# Shaping a helical minibinder against a DUF1854 protein

The target is a DUF1854 domain-containing protein from the FCB group of bacteria, possibly a single domain of it. Its binding site combines a hydrophobic loop, neighbouring strands, the amino terminus and part of a helix.

Target sequence: MIFIDPAAIRLERQENQPPTLILSGDRYLDIRIRQAFPLTAENVFVAFFDQEDQYLGIIMDPADLDGHSTQIINEEISWRYFIPQITQIKEIHDRGGKAIFVAVTDRGQLNISMRDLRASMVELSPNRILITDEYSNRYEIPDVDRLDRHSRRLIRRLI

The binder has 63 residues and meets this site with two helices.

Starting binder sequence: MSEENKQTLAFAIKLITRFLSLAKNFAENADDSFESQRKLALLIDQYEVISGIVTNLLKKILQ

Structure prediction before any mutation:
Amino acid sequence: MIFIDPAAIRLERQENQPPTLILSGDRYLDIRIRQAFPLTAENVFVAFFDQEDQYLGIIMDPADLDGHSTQIINEEISWRYFIPQITQIKEIHDRGGKAIFVAVTDRGQLNISMRDLRASMVELSPNRILITDEYSNRYEIPDVDRLDRHSRRLIRRLI
Amino acid sequence: MSEENKQTLAFAIKLITRFLSLAKNFAENADDSFESQRKLALLIDQYEVISGIVTNLLKKILQ
């Protein structure tokens, strides 16, 4: 059988922890949830892998599961493929080319650590900046001109 | 080959074909923009996911 039967699968998650997959009564802790085609509205296939990247199975559509399991899957996919939008930069701590941005985003306040500040920032168009942290997470400043005055000054010194 | 194995192989081919279509479209339209860098990162992720799925589907056929 290609797809896991929706009736055979449930997901659980405690706050701030990776999800657990319950598959036909077996429990798999700290699983990884991956969407095969994350930018399309069609072919919403979702695959599950264990902590060692061993394949556990695939479902045709997460919407076929119970509502709680669907919500967990959608949240994990959104976090993985959604790029946080920076709305304010409170502080920049620069030490020998390494940098930490204290940034307010639409996902909350984050400390963004970079090993090479210049290499970690890409201007995609005038005023639109992609930032990649040392763990390869991505963040976006959608428009430098819409930042507050303090944030704008901090960023413009770097670009 | 069983009908189930034929369906499994067809699904694996469908995944590969769709991935190749996305990769080809990227190669034809890529530039240095953020969108192109984001699409490349997603293609890398998709390749890893799709090859994991396909490998395991094909292993099931061998059994």
């Amino acid at each position: 059988m290609i797809f896991i039967d929706p009736a055979a699968i449930r997901l659980e998650r405690q706050e701030n922890q990776p999800p657990t997959l319950i598959l036909s009564g077996d429990r798999y802790l700290d699983i990884r949830i991956r969407q095969a085609f994350p930018l399309t509205a069609e072919n919403v296939f979702v695959a599950f892998f264990d902590q060692e990247d061993q394949y556990l199975g695939i479902i045709m559509d997460p919407a076929d599961l119970d509502g709680h399991s669907t919500q967990i899957i959608n949240e994990e996919i959104s976090w993985r493929y959604f790029i946080p939008q920076i709305t304010q930069i409170k502080e920049i701590h620069d030490r020998g080319g390494k940098a930490i941005f204290v940034a307010v985003t639409d996902r909350g306040q984050l400390n963004i650590s970079m090993r090479d500040l210049r290499a970690s920032m890409v201007e995609l168009s005038p005023n639109r900046i992609l930032i990649t942290d040392e763990y390869s997470n991505r963040y976006e400043i959608p428009d430098v001109d819409r930042l507050d005055r303090h944030s704008r000054r901090l960023i413009r010194r770097l670009i | 080959m069983s009908e189930e194995n034929k369906q499994t192989l067809a699904f694996a081919i469908k995944l590969i074909t769709r991935f190749l279509s996305l990769a080809k479209n990227f190669a034809e339209n890529a530039d240095d923009s953020f969108e192109s860098q984001r699409k490349l990162a997603l293609l890398i992720d998709q390749y890893e996911v799709i090859s994991g799925i396909v490998t395991n589907l094909l292993k099931k056929i061998l059994q």

All structures and binding outcomes here come from computational prediction, and none has been measured experimentally. Each variant is compared with the parent sequence, the best design up to that point. Target residues are marked as such, and all others belong to the binder.

## The hydrophobic faces of both helices

Q: What does Phe11Val+Phe34Ile do?

A: Predicted binding is reduced. In the parent, Phe11 nestles among target Ile2, Phe3, Phe45 and Ile58, while Phe34 rests against target Leu124, Arg128 and Leu130. The variant cannot be placed reliably. Valine may be too small to replace the ring at position 11, but either substitution could be responsible.

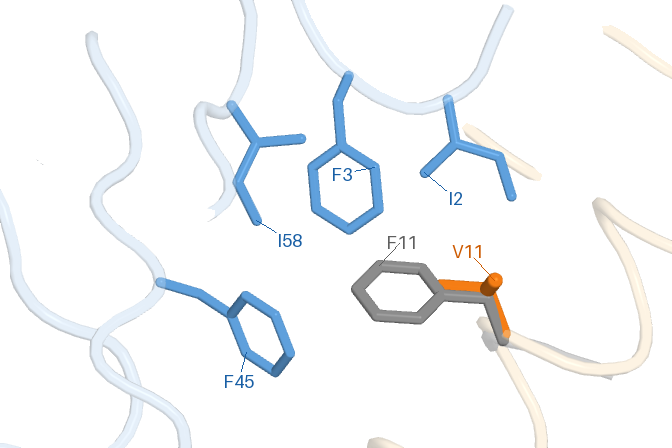
Phe11Val beside target Ile2, Phe3, Phe45 and Ile58, with the old side chain gray, the new one orange and target residues blue. The close-ups each come from a single predicted structure, whose polar contacts are dashed; the description keeps to bonds found in a majority of the models.

Q: How does Phe11Leu+Leu42Val fare?

A: It brings a large predicted loss. Leu42 normally lies against target Leu39 and Tyr81, so this variant shrinks a hydrophobic contact on each helix. No dependable complex emerges, perhaps because both helices loosen together.

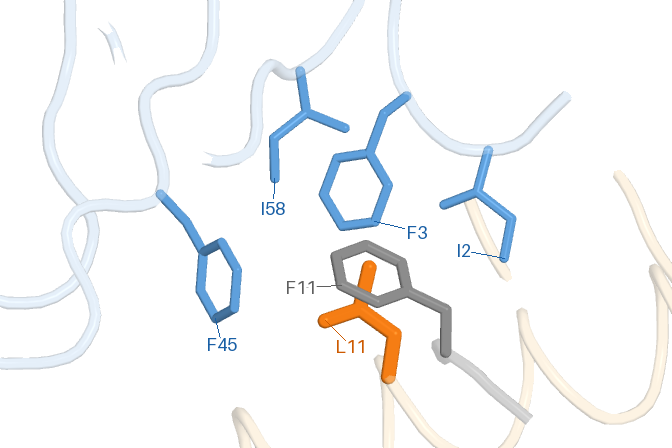
Phe11Leu with target Ile2, Phe3, Phe45 and Ile58.

Q: What follows from Glu35Tyr+Ile50Met?

A: The result is a predicted loss. Glu35 has no lasting partner, and tyrosine only grazes target Arg128. Ile50 touches target Phe37, whereas methionine finds no stable contact. Helix 1 gains contacts near the target's amino terminus, but Arg18 loses its hydrogen bond to target Asn43. The gains apparently fail to offset a looser hold on the loop.

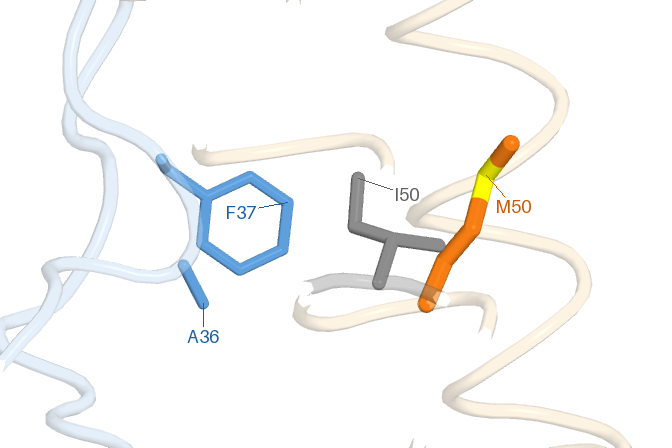
Ile50Met near target Ala36 and Phe37.

Q: What is the effect of Leu15Asp+Asn56Ile?

A: Predicted binding is sharply reduced. The parent's Leu15 covers target Phe37 and Phe45, and Asn56 meets target Tyr55. The variant's position is uncertain, but burying a charge against aromatic rings is a plausible cost.

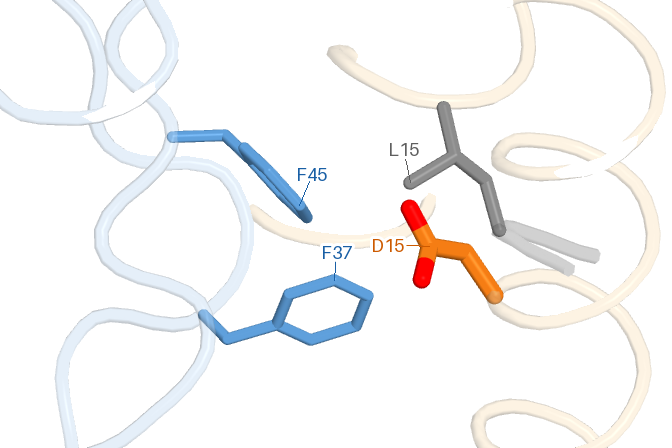
Leu15Asp beside target Phe37 and Phe45.

## Helix 2 and the target's central loop

Q: How does Phe34Asn+Val49Thr compare with the parent?

A: It gives a predicted gain and becomes the parent sequence. Asn34 gives up the ring's contacts with target Leu124, Arg128 and Leu130. Thr49 stays against target Arg34, as valine does, and Ile50 now reaches target Ala36. Threonine's hydroxyl may suit a charged neighbour, though the contacts do not clearly explain the gain.

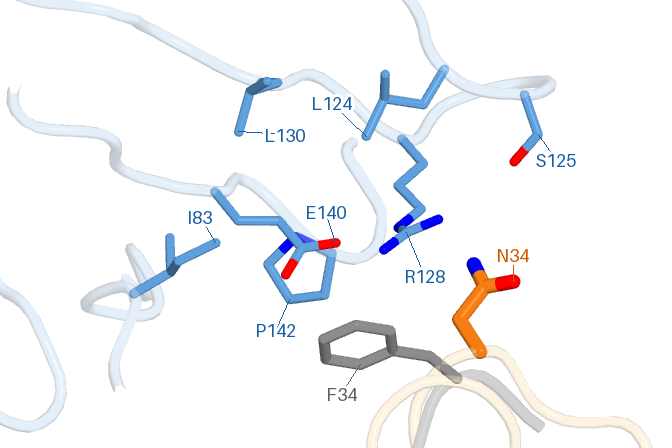
Phe34Asn with nearby target residues, including Leu124, Arg128 and Leu130.

Q: What happens with Asn34Gly+Asn56Tyr?

A: Predicted binding is reduced. Neither residue at position 34 holds the target steadily, and Tyr56 keeps the contact with target Tyr55. Phe11 and Ile53 both lose target Ile58. Glycine may destabilize the helix, or the bulkier tyrosine may disturb its seating.

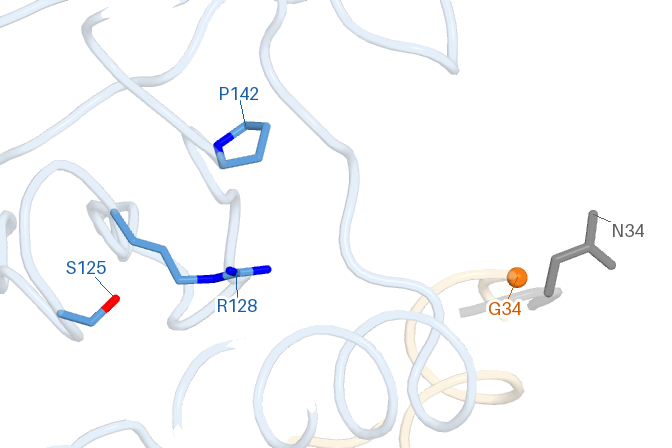
Asn34Gly near target Ser125, Arg128 and Pro142.

Q: What does Phe19Ile+Gln46Val do?

A: A large predicted loss follows. Phe19 only brushes target Phe37, but Gln46 lies along target Ala36, Phe37 and Pro38 and hydrogen-bonds to that alanine's backbone. Valine's side chain cannot make this bond, which may explain why the variant has no reliable placement.

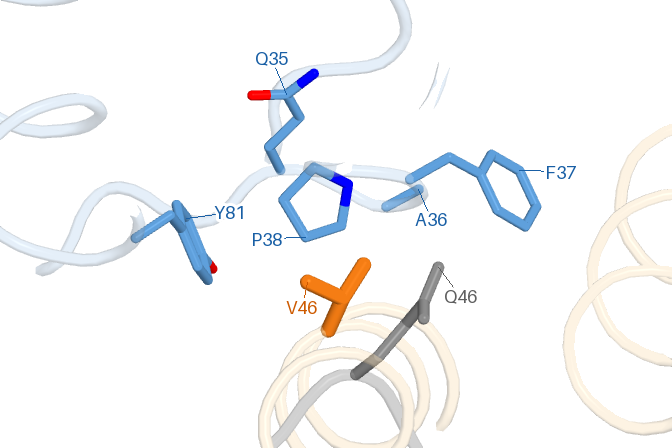
Gln46Val with target Gln35, Ala36, Phe37, Pro38 and Tyr81.

Q: How does Asn34Gln+Leu42Ile fare?

A: Predicted binding is essentially unchanged, and the parent stays. Position 34 remains polar and without a steady partner. Ile42 keeps target Leu39 but loses target Tyr81, suggesting some latitude for a hydrophobic side chain of the same size.

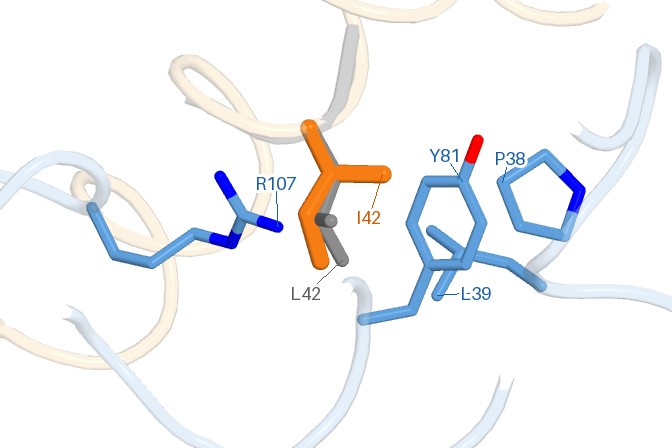
Leu42Ile among target Pro38, Leu39, Tyr81 and Arg107.

## Around target Phe37 and Tyr81

Q: What comes of Arg18Gly+Thr49Leu?

A: This pair produces a predicted loss. Arg18 leans on target Phe37, which glycine hardly reaches. Leu49 retains target Arg34 and adds target Phe49, while Ile50 loses target Ala36. Reduced cover of the loop and glycine's flexibility may outweigh the added packing.

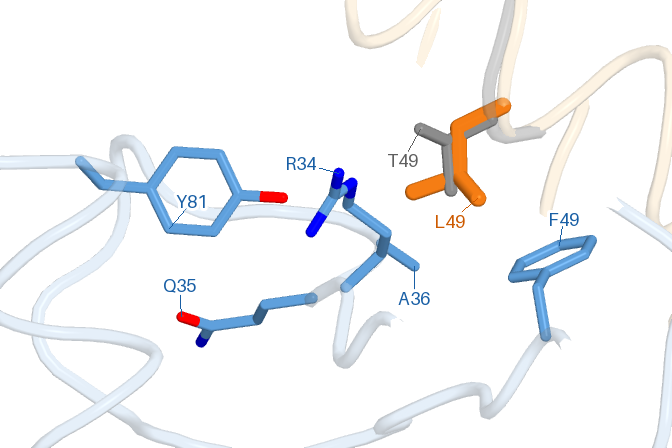
Thr49Leu with target Arg34, Gln35, Ala36, Phe49 and Tyr81.

Q: What is the effect of Lys14Phe+Arg18Glu?

A: Predicted binding is improved, and this variant becomes the parent sequence. Lys14 only skims target Phe45, whereas Phe14 settles against target Phe37, a ring that Glu18 touches just as Arg18 does. Leu22 moves from that ring to target Thr40, Leu43 gains target Leu39, and Thr49 gains target Phe49. Aromatic packing is a plausible benefit, although neither substitution is tested alone.

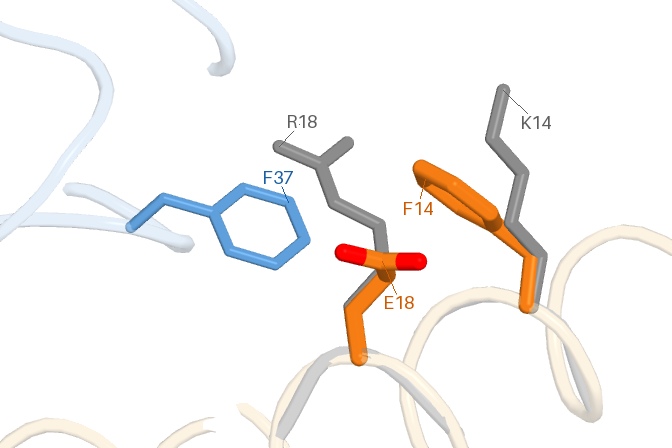
Lys14Phe+Arg18Glu around target Phe37.

Q: What happens with Leu42Ile+Asn56His?

A: Predicted binding holds about level, so neither substitution is kept. Ile42 exchanges target Tyr81 and Arg107 for target Pro38 while retaining target Leu39. Histidine, like asparagine, sits against target Tyr55. These look like roughly even trades.

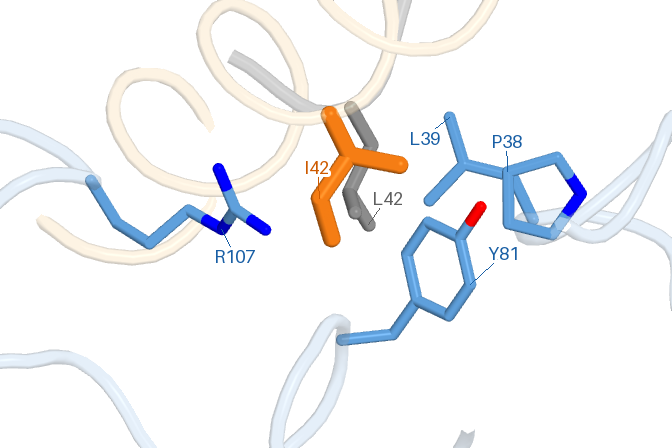
Leu42Ile beside target Pro38, Leu39, Tyr81 and Arg107.

Q: How does Phe14Asp+Leu42Phe compare?

A: It shows a predicted loss. Asp14 still touches target Phe37, but offers a charge in place of a ring. Phe42 keeps target Tyr81 and gains target Pro38 while losing target Leu39 and Arg107. The binder shifts, possibly through poorer chemistry at position 14, extra bulk at 42, or both.

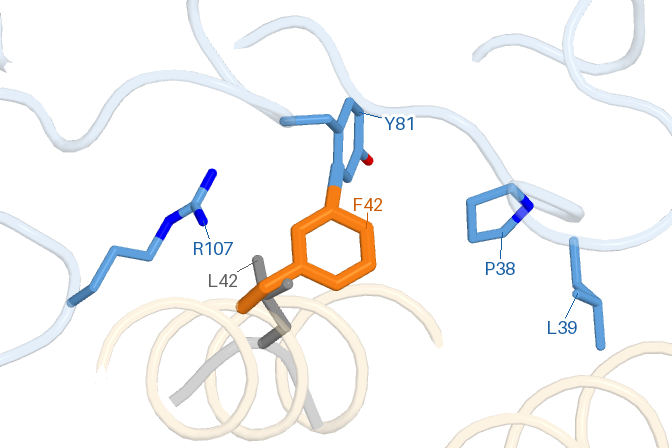
Leu42Phe with target Pro38, Leu39, Tyr81 and Arg107.

Q: What follows from Gln7Ile+Leu15Lys?

A: Predicted binding is greatly reduced. Position 7 loses only a glancing contact with target Ile2. Lys15 remains against target Phe37, but the binder moves: Phe14 and Glu18 leave that ring, and Gln46 loses its hydrogen bond to target Ala36. Together with the earlier aspartate variant, this suggests that position 15 tolerates neither charge.

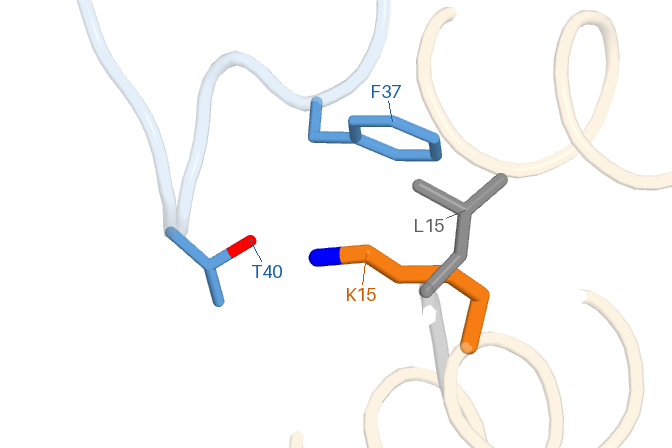
Leu15Lys near target Phe37 and Thr40.

## Helix 2 against the strands and the rim

Q: What does Thr49Phe+Asn56Val do?

A: It causes a large predicted loss. The new ring keeps target Arg34 and Phe49 and adds target Gln35, Ala36 and Ala47, while Val56 still meets target Tyr55. However, target Tyr81 loses both its packing with Leu42 and its hydrogen bond with Asp45. The ring may wedge helix 2 out of place, and valine's weak helix preference could add to the cost.

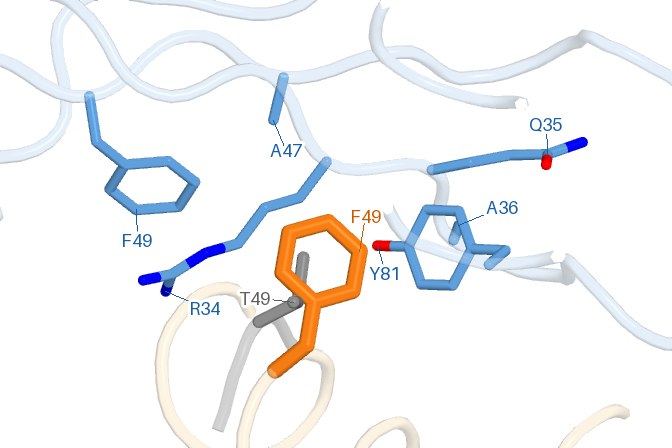
Thr49Phe among target Arg34, Gln35, Ala36, Ala47, Phe49 and Tyr81.

Q: What comes of Arg38Gln+Lys39Tyr?

A: There is little predicted change, and the parent is retained. Position 38 swaps a hydrogen bond to target Tyr139 for contact with target Leu110. Tyr39 rests on target Leu39, which lysine scarcely reaches, but Gln46 and Ile50 lose packing with target Ala36. These changes seem to cancel.

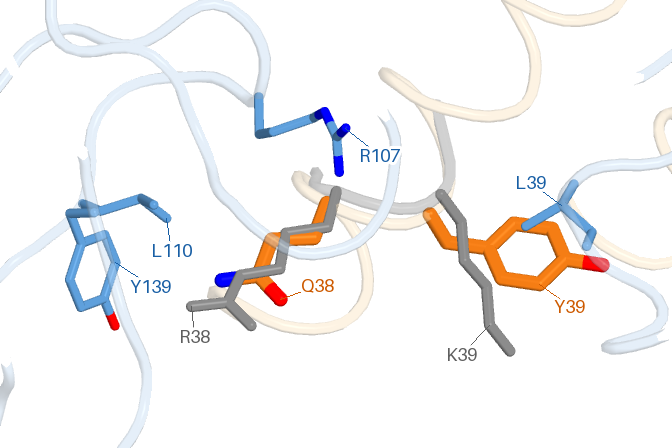
Arg38Gln+Lys39Tyr with target Leu39, Arg107, Leu110 and Tyr139.

Q: How does Ala41Glu+Leu42Ile fare?

A: Predicted binding is reduced. Ala41 sits against target Arg107, whereas glutamate forms a salt bridge with target Arg128. Ile42 again loses target Tyr81, and the contacts of Asn34 with target Leu110 and Leu43 with target Leu39 disappear. Since Leu42Ile is tolerated in other pairings, glutamate is the likelier cause despite its salt bridge.

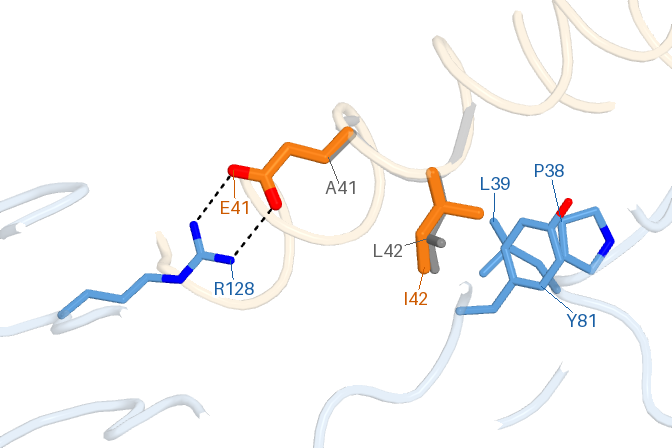
Ala41Glu+Leu42Ile with target Pro38, Leu39, Tyr81 and Arg128.

## The whole interface

The best design carries Lys14Phe+Arg18Glu+Phe34Asn+Val49Thr and shows a large predicted gain over the start, with a confidently modelled interface.

Final binder sequence: MSEENKQTLAFAIFLITEFLSLAKNFAENADDSNESQRKLALLIDQYETISGIVTNLLKKILQ

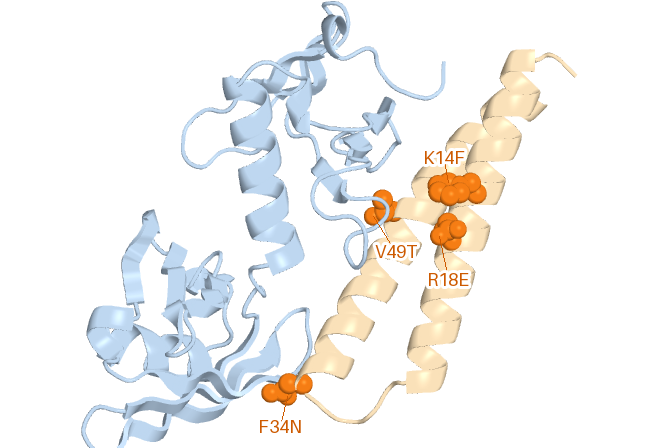
The final complex, with the target pale blue, the binder pale orange and side chains that differ from the start as orange spheres.

On helix 1, the predictions favor Phe11 against target Ile2 and Phe3, with hydrophobic Phe14 and Leu15 around target Phe37. A long side chain at position 18 helps cover that ring.

On helix 2, they favor leucine or isoleucine at 42 beside target Leu39, acidic Asp45 pairing with target Arg80 and Tyr81, and Gln46 bonding to the backbone of target Ala36. A compact Thr49 suits target Arg34, while Ile50 and Ile53 extend the hydrophobic surface toward target Tyr55. Position 34 can be polar.

Because the substitutions come in pairs, the cautions are inferences. The predictions favor avoiding charge at 15, smaller side chains at 11, glycine within the helices, bulk at 49 and loss of hydrogen bonding at 46. Extra contacts appear to be of little use when they loosen the binder's modelled hold around target Phe37 and Tyr81.